The target was the DUF4375 domain-containing protein from Xenorhabdus.

Target sequence: MYEYIIQNYLNLPEEILSPFIILDNGKEGYYERGDTHRYNRRRITKELYPVFTTEHKPLIRFLLEQEIEGCALYEYGTDLMRALSYLLLTMADIEDSLLFYRTKFETHFDARCAMDIEPIFGEDKDKTKAYFLGKNQDIVDIIEHYEQFPYISKADYIKRIQDHQMMKRWLYNED

Starting minibinder sequence: MSKGEKEERKKMEVILLGFAEKIFEGKVATKRALRAGKITKEEAEKALDALVEAVDIVFMHHPDVRYVKQEPFGKGHKV

Co-folded model of the target and the binder:
């Protein structure tokens, strides 16, 4: 359905992304209100997963940013946010630790429980701390707090996600 | 995945399930105390932060077995 966007993303106008921007569904009530366009974000993420490349990094960041804001506003489940976070992590730049931090700390309680610390560390937690020193002390403090406990490398984190087929659970609802 | 890895994961899942139940109980108790006016919003936030920290410390490095009950419920969690 979104194959044309995925294949041509870098050459398309920004307006093509409007179906993926948060759209309030107009309903009232905690369980009824939500984001009409979350369905579209899930669908394009499903189509992107088997074919994504580094050229898709800006698209994945955009989708993740929208999912973070949606989770914060509507407190819906973390499955798509975890899927997008994984996609970004496989090709993340050091700056992307801010997005991983936001998934965990700037959304809702269940997301704080579900989202992992290791993506925030990035490839090298000491370089990540150095990068964010003077830019975002909260990220530095989080890394300094959690580095004293057992953790795994970014490579091992990614390998565990792959070995246990967690993307099937998060993106396709397969247990 | 090796047989040893499957057995280790199974043991961690049992621990994670029991721990997750206590975290939900703590969350419910905290929110009820806030609603009843027995604690402030700031006190409730500190209590919830402590629960999350406990999850992080215990299950950091286990992304494959970490707390995942949220998605089957749709709108985050139900309390």
């Amino acid at each position: 359905m979104y194959e044309y966007i995925i294949q041509n993303y870098l050459n398309l106008p920004e307006e093509i992304l409007s179906p993926f921007i948060i759209l309030d569904n107009g309903k009232e009530g905690y369980y009824e209100r939500g984001d009409t366009h979350r369905y579209n974000r899930r669908r394009i993420t499903k189509e992107l997963y088997p074919v994504f490349t580094t050229e898709h990094k800006p698209l994945i960041r955009f989708l993740l940013e929208q999912e973070i804001e949606g989770c914060a506003l509507y407190e819906y489940g973390t499955d798509l946010m975890r899927a997008l976070s994984y996609l970004l992590l496989t090709m993340a730049d050091i700056e992307d630790s801010l997005l991983f931090y936001r998934t965990k700390f700037e959304t809702h309680f269940d997301a704080r429980c579900a989202m992992d610390i290791e993506p925030i560390f990035g490839e090298d937690k000491d370089k990540t701390k150095a990068y964010f020193l003077g830019k975002n002390q909260d990220i530095v403090d989080i890394i300094e707090h959690y580095e004293q406990f057992p953790y795994i490398s970014k490579a091992d984190y990614i390998k565990r996600i792959q070995d246990h087929q967690m993307m099937k659970r998060w993106l396709y609802n397969e247990d | 995945m090796s047989k040893g890895e499957k057995e280790e994961r199974k043991k961690m899942e049992v621990i994670l399930l029991g721990f997750a139940e206590k975290i939900f109980e703590g969350k419910v108790a905290t929110k009820r105390a806030l609603r009843a006016g027995k604690i402030t919003k700031e006190e409730a936030e500190k209590a919830l932060d402590a629960l999350v920290e406990a999850v992080d410390i215990v299950f950091m490095h286990h992304p494959d077995v970490r707390y995942v009950k949220q998605e089957p419920f749709g709108k985050g969690h139900k309390v």

All structures and binding outcomes here are predictions, with no experimental measurements behind them.

## Step 1: M1->Y

The binder replacement M1->Y left predicted affinity about the same. Tyrosine at the N-terminus rested against target H164 as methionine had, so the ring apparently added little. The starting design remained the template, the best design so far and the basis for the next step.

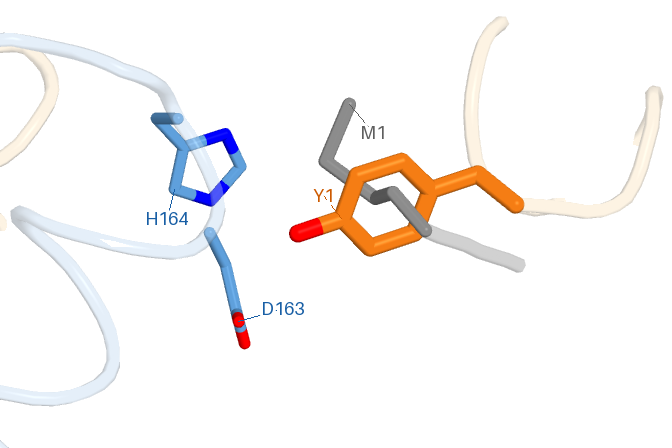
M1->Y near target D163 and H164, with the old side chain gray, the new one orange and target residues blue. Throughout, dashed lines are the polar contacts of just the one model drawn; the description keeps to bonds found in a majority of the models.

## Step 2: K75->I

With K75->I in helix 3, computed binding held steady, and the template was retained. Lysine had hydrogen-bonded to the target backbone at Y30, R33 and Y74, whereas isoleucine made no lasting contact. Binder K78 took over contact with target Y30, which may have compensated.

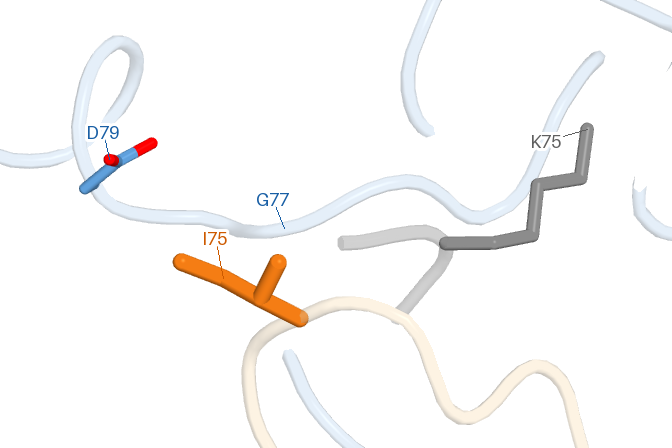
K75->I with target G77 and D79, the old binder overlaid on the new pose.

## Step 3: M1->S and E71->D

Computed binding went up with M1->S and E71->D, and this variant became the template. Serine gave up the packing against target H164. In helix 3, the shorter aspartate grazed target G77, T78 and D110 and no longer sat near the negative D79. Reduced repulsion was possible, but the contacts did not clearly explain the gain or single out either replacement.

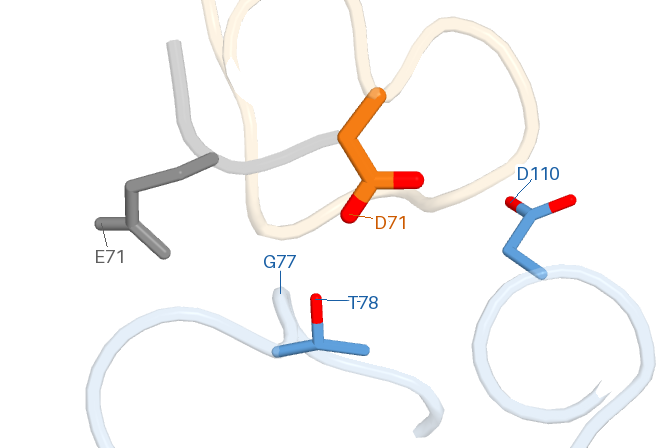
E71->D with target G77, T78 and D110, the old binder overlaid on the new pose.

## Step 4: Q70->Y

Q70->Y left predicted affinity essentially unchanged and was not kept. Neither residue at this helix 3 position engaged the target consistently, so the aromatic ring apparently found no surface to cover.

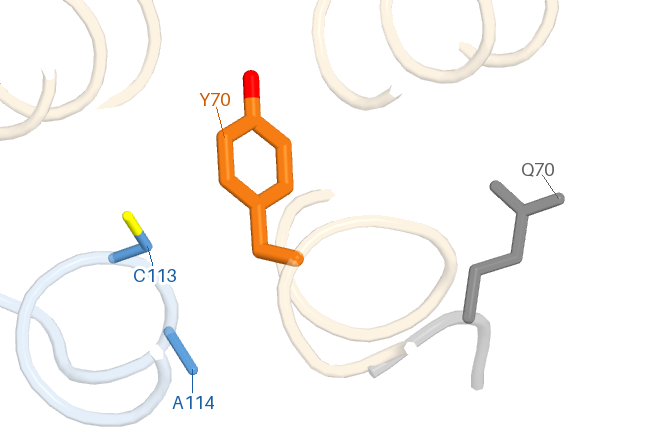
Q70->Y with target C113 and A114, the old binder overlaid on the new pose.

## Step 5: D56->A and F73->S

Combining D56->A and F73->S sent computed binding sharply down, and both were discarded. In the template, D56 in helix 2 formed a salt bridge with target K104 and a hydrogen bond with Y146, while F73 in helix 3 lay against target F109 and D110. The variant could not be placed reliably. Losing the charge, the ring or both may have been responsible.

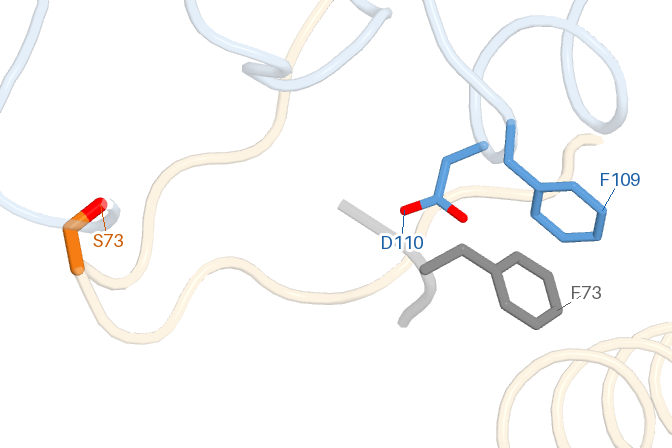
F73->S with target F109 and D110, the variant overlaid on the earlier pose.

## Step 6: R66->H and D71->E

Predicted affinity was lower with R66->H and D71->E in helix 3, so the template stood. Arginine had lain along target R169 and paired with D175; the shorter, largely neutral histidine only brushed target R82. Binder position 71 kept the same faint contacts, which suggested, without proving, that the histidine mattered more.

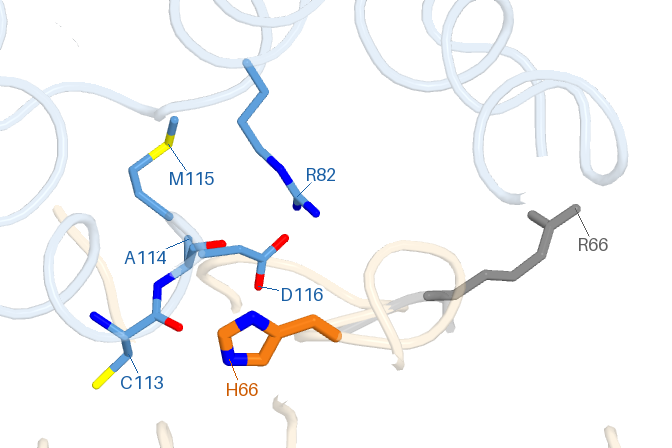
R66->H with target R82 and C113 through D116, the old binder overlaid on the new pose.

## Step 7: D56->M and P63->Q

The pair D56->M and P63->Q gave far lower predicted affinity and was dropped. No dependable bound arrangement emerged. Methionine could not reproduce the charge pairing with target K104, and glutamine replaced a rigid loop proline nestled against target I152, Y157 and R160. Either loss could have accounted for the decline.

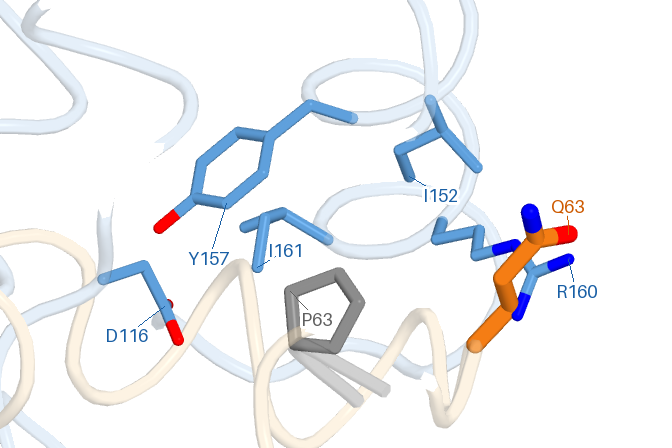
P63->Q with target I152, Y157 and R160, the variant overlaid on the earlier pose.

## Step 8: L48->Y and R66->Y

After L48->Y and R66->Y, computed binding went down steeply, and neither was kept. Binder L48 in helix 2 had touched target F109, and binder R66 had paired with target D175. The tyrosines may have been too bulky, but the variant's placement was too uncertain to tell.

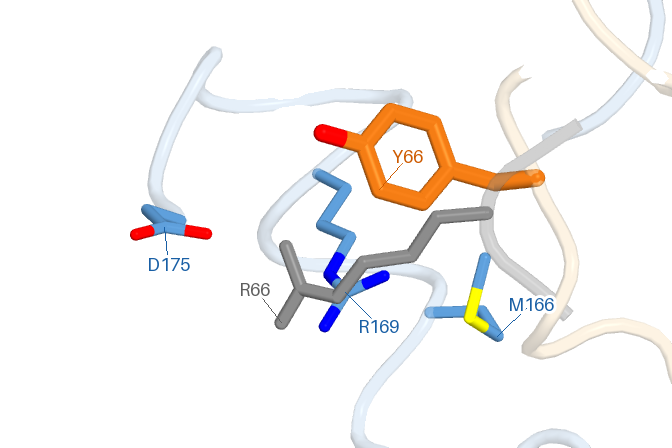
R66->Y with target M166, R169 and D175.

## Step 9: H77->S

H77->S, in the binder's C-terminal loop, made little difference to predicted affinity and was not adopted. Serine added a backbone hydrogen bond to target D110 where histidine had no stable contact. Binder H61 meanwhile lost its bond to target E118, perhaps offsetting the addition.

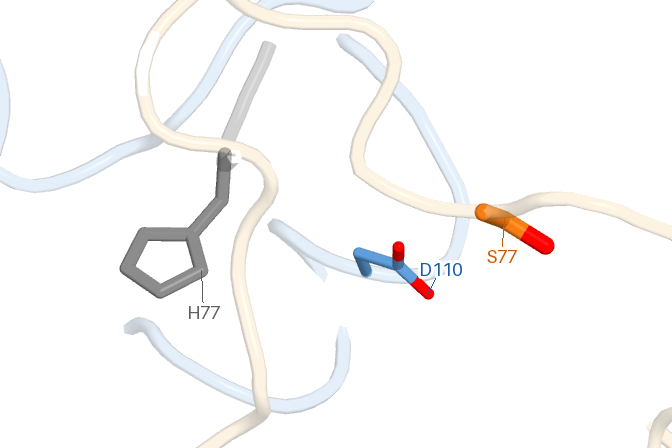
H77->S with target D110, the old binder overlaid on the new pose.

## Step 10: Y67->H

Y67->H in helix 3 gave much higher predicted affinity and entered the template. Tyrosine had only skimmed target R169, whereas the smaller histidine settled against target H164 and M166. The binder shifted, bringing its I23 and L51 onto target F109 and its M60 onto target F149, while its R9 left H164. The benefit may have come from this broader repositioning against aromatic surfaces.

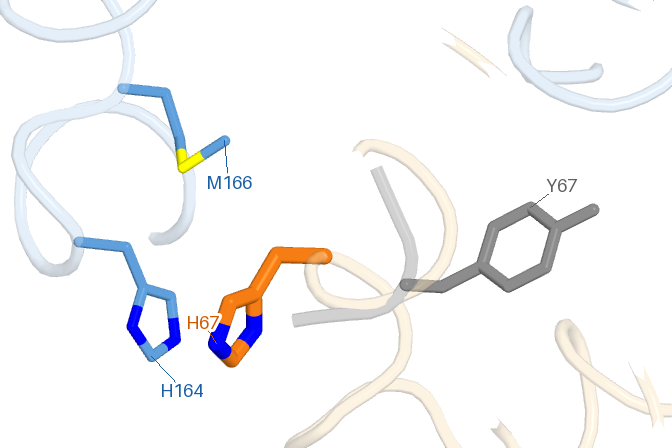
Y67->H with target H164 and M166, the old binder overlaid on the new pose.

## Step 11: K6->E

Computed binding stayed level with K6->E in helix 1, and the template kept its lysine. Neither side chain contacted the target persistently, which probably explained why the charge reversal was tolerated.

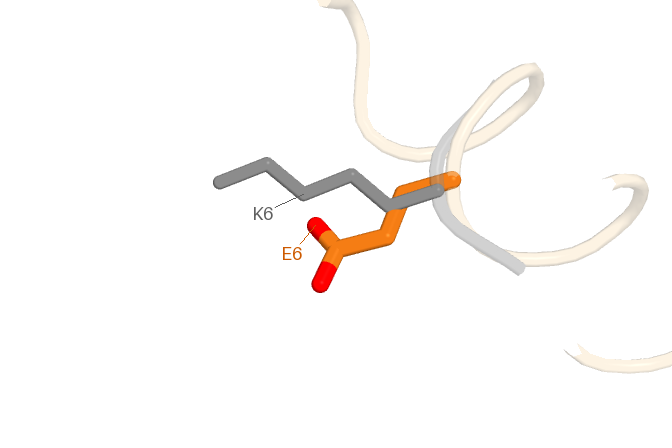
K6->E, with no target residue close enough to draw.

## Step 12: K69->M and H77->L

Together, K69->M and H77->L lowered predicted affinity and were set aside. Binder K69 in helix 3 had formed a salt bridge with target D116 and a hydrogen bond to the C113 backbone. In this template, the backbone of binder H77 also bonded to target D110. Neither hydrophobic substitute held a contact, suggesting that one or both polar attachments mattered.

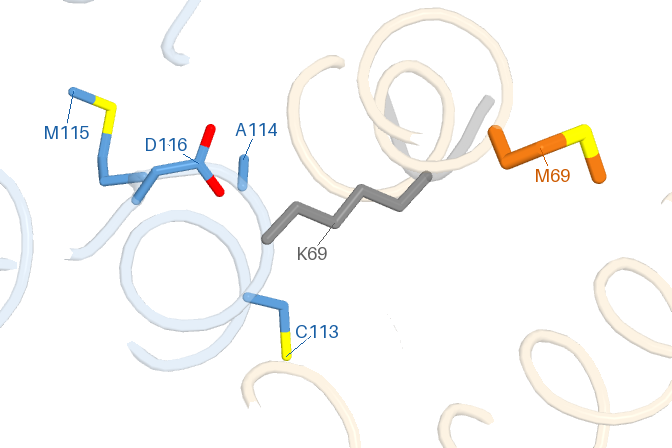
K69->M with target C113, A114, M115 and D116.

## Step 13: R66->H and G74->H

Computed binding went far down with R66->H and G74->H in helix 3, leaving the template unchanged. Binder H66 lost the salt bridges that arginine now made with target D116 and E118. Binder H74 reached target D110 but gave up glycine's backbone bonding to target T78, and the binder moved. A side chain there may have prevented close backbone approach, although the two replacements were not separated.

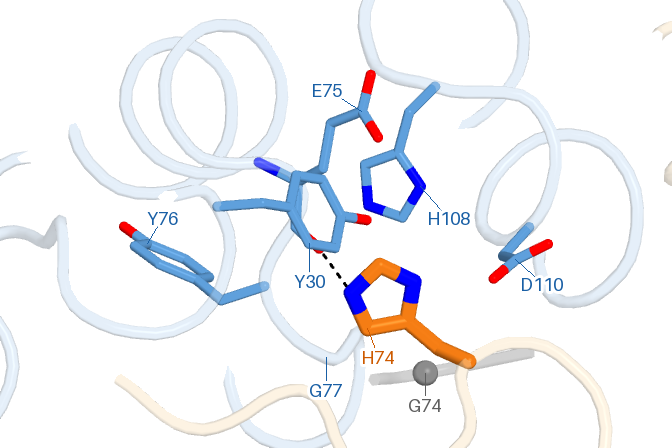
G74->H with target residues including G77, H108 and D110, the old binder overlaid on the new pose.

## Step 14: I57->F

I57->F in helix 2 produced comparable predicted affinity and was not carried forward. Both side chains leaned on target F149, so isoleucine apparently already supplied enough hydrophobic surface.

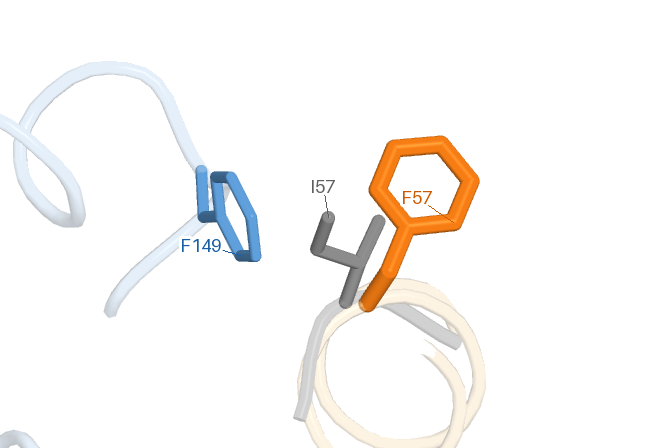
I57->F with target F149.

## Step 15: F24->H and P72->F

Predicted affinity was higher with F24->H in helix 1 and P72->F in helix 3, and both joined the template. Neither position held a target contact before or after, so the effect was presumably indirect. Binder M60 gained packing against target I117, Y146 and P150, while binder H67 left target H164 and M166. Removing a helical proline may have eased the backbone geometry, but neither replacement was tested alone.

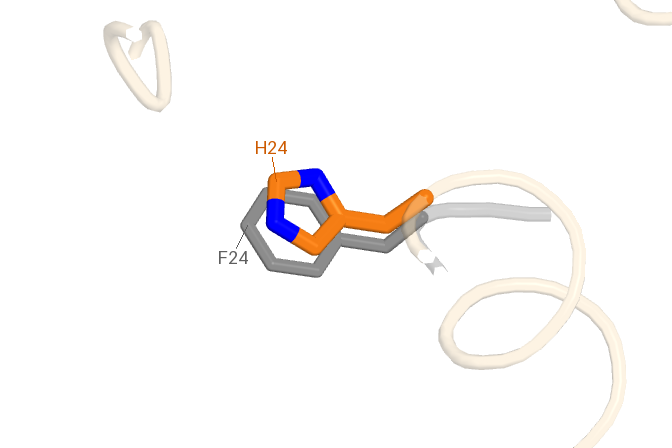
F24->H, with no target residue close enough to draw.

## Step 16: R66->S and Q70->E

With R66->S and Q70->E, computed binding barely moved, and the template stayed. Serine lost the salt bridges to target D116 and E118. Glutamate still lay against target R82 but exchanged a hydrogen bond with D116 for a nearby like charge. The contacts did not explain this tolerance, which suggested that binder R66 was dispensable here.

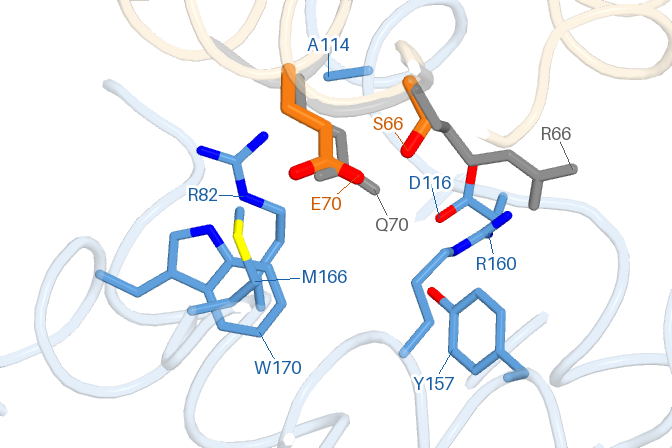
Q70->E and R66->S with target residues including R82, D116 and R160.

## Step 17: D71->E

D71->E alone left predicted affinity much as before and was not retained. Both acids at this helix 3 position formed a salt bridge with target R169, so side-chain length seemed unimportant in this pose.

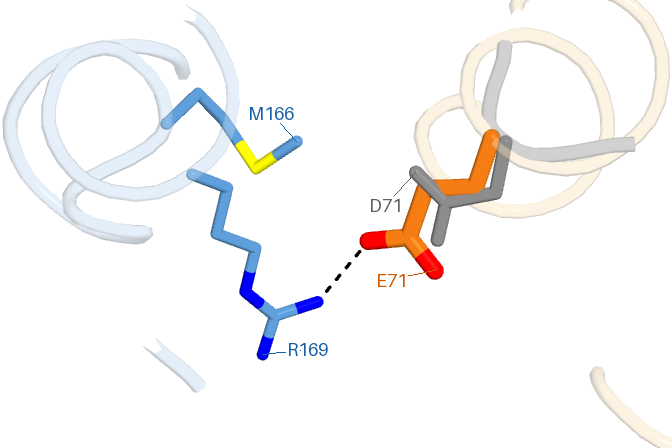
D71->E with target M166 and R169.

## Final design and target preferences

The best design was the template from step 15, carrying M1->S, F24->H, Y67->H, E71->D and P72->F. Its predicted affinity was far higher than the starting design's, and its interface was modelled confidently.

Final sequence: SSKGEKEERKKMEVILLGFAEKIHEGKVATKRALRAGKITKEEAEKALDALVEAVDIVFMHHPDVRHVKQDFFGKGHKV

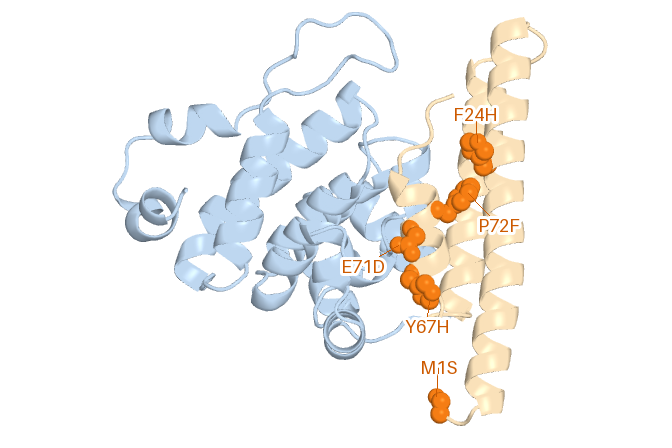
The final complex, with the target pale blue, the binder pale orange and side chains that differ from the start as orange spheres.

The predictions favored hydrophobic coverage of two target patches. Binder I23, L48, L51 and V52 gathered around target F109, with binder V55 and F73 on the nearby C113. Binder I57, M60 and P63 covered the target stretch from F149 to I152. Several of these positions were never varied, so their roles rested on modelled contacts alone.

Complementary charges surrounded this packing. Binder acids D49, D56 and D71 met target R112, K104 and R169, respectively, and binder lysines K27 and K69 met target D110 and D116. The predictions also favored histidine over tyrosine at binder position 67 and H24 together with F72, and were consistent with keeping glycine at 74 beside target T78.

Computed binding went down in variants that removed binder D56, placed a ring at position 66, or made positions 69 and 77 hydrophobic. F73->S, P63->Q, L48->Y and G74->H also appeared in the steepest declines. All of these were paired replacements, so the predictions argued against the combinations more firmly than against any single member.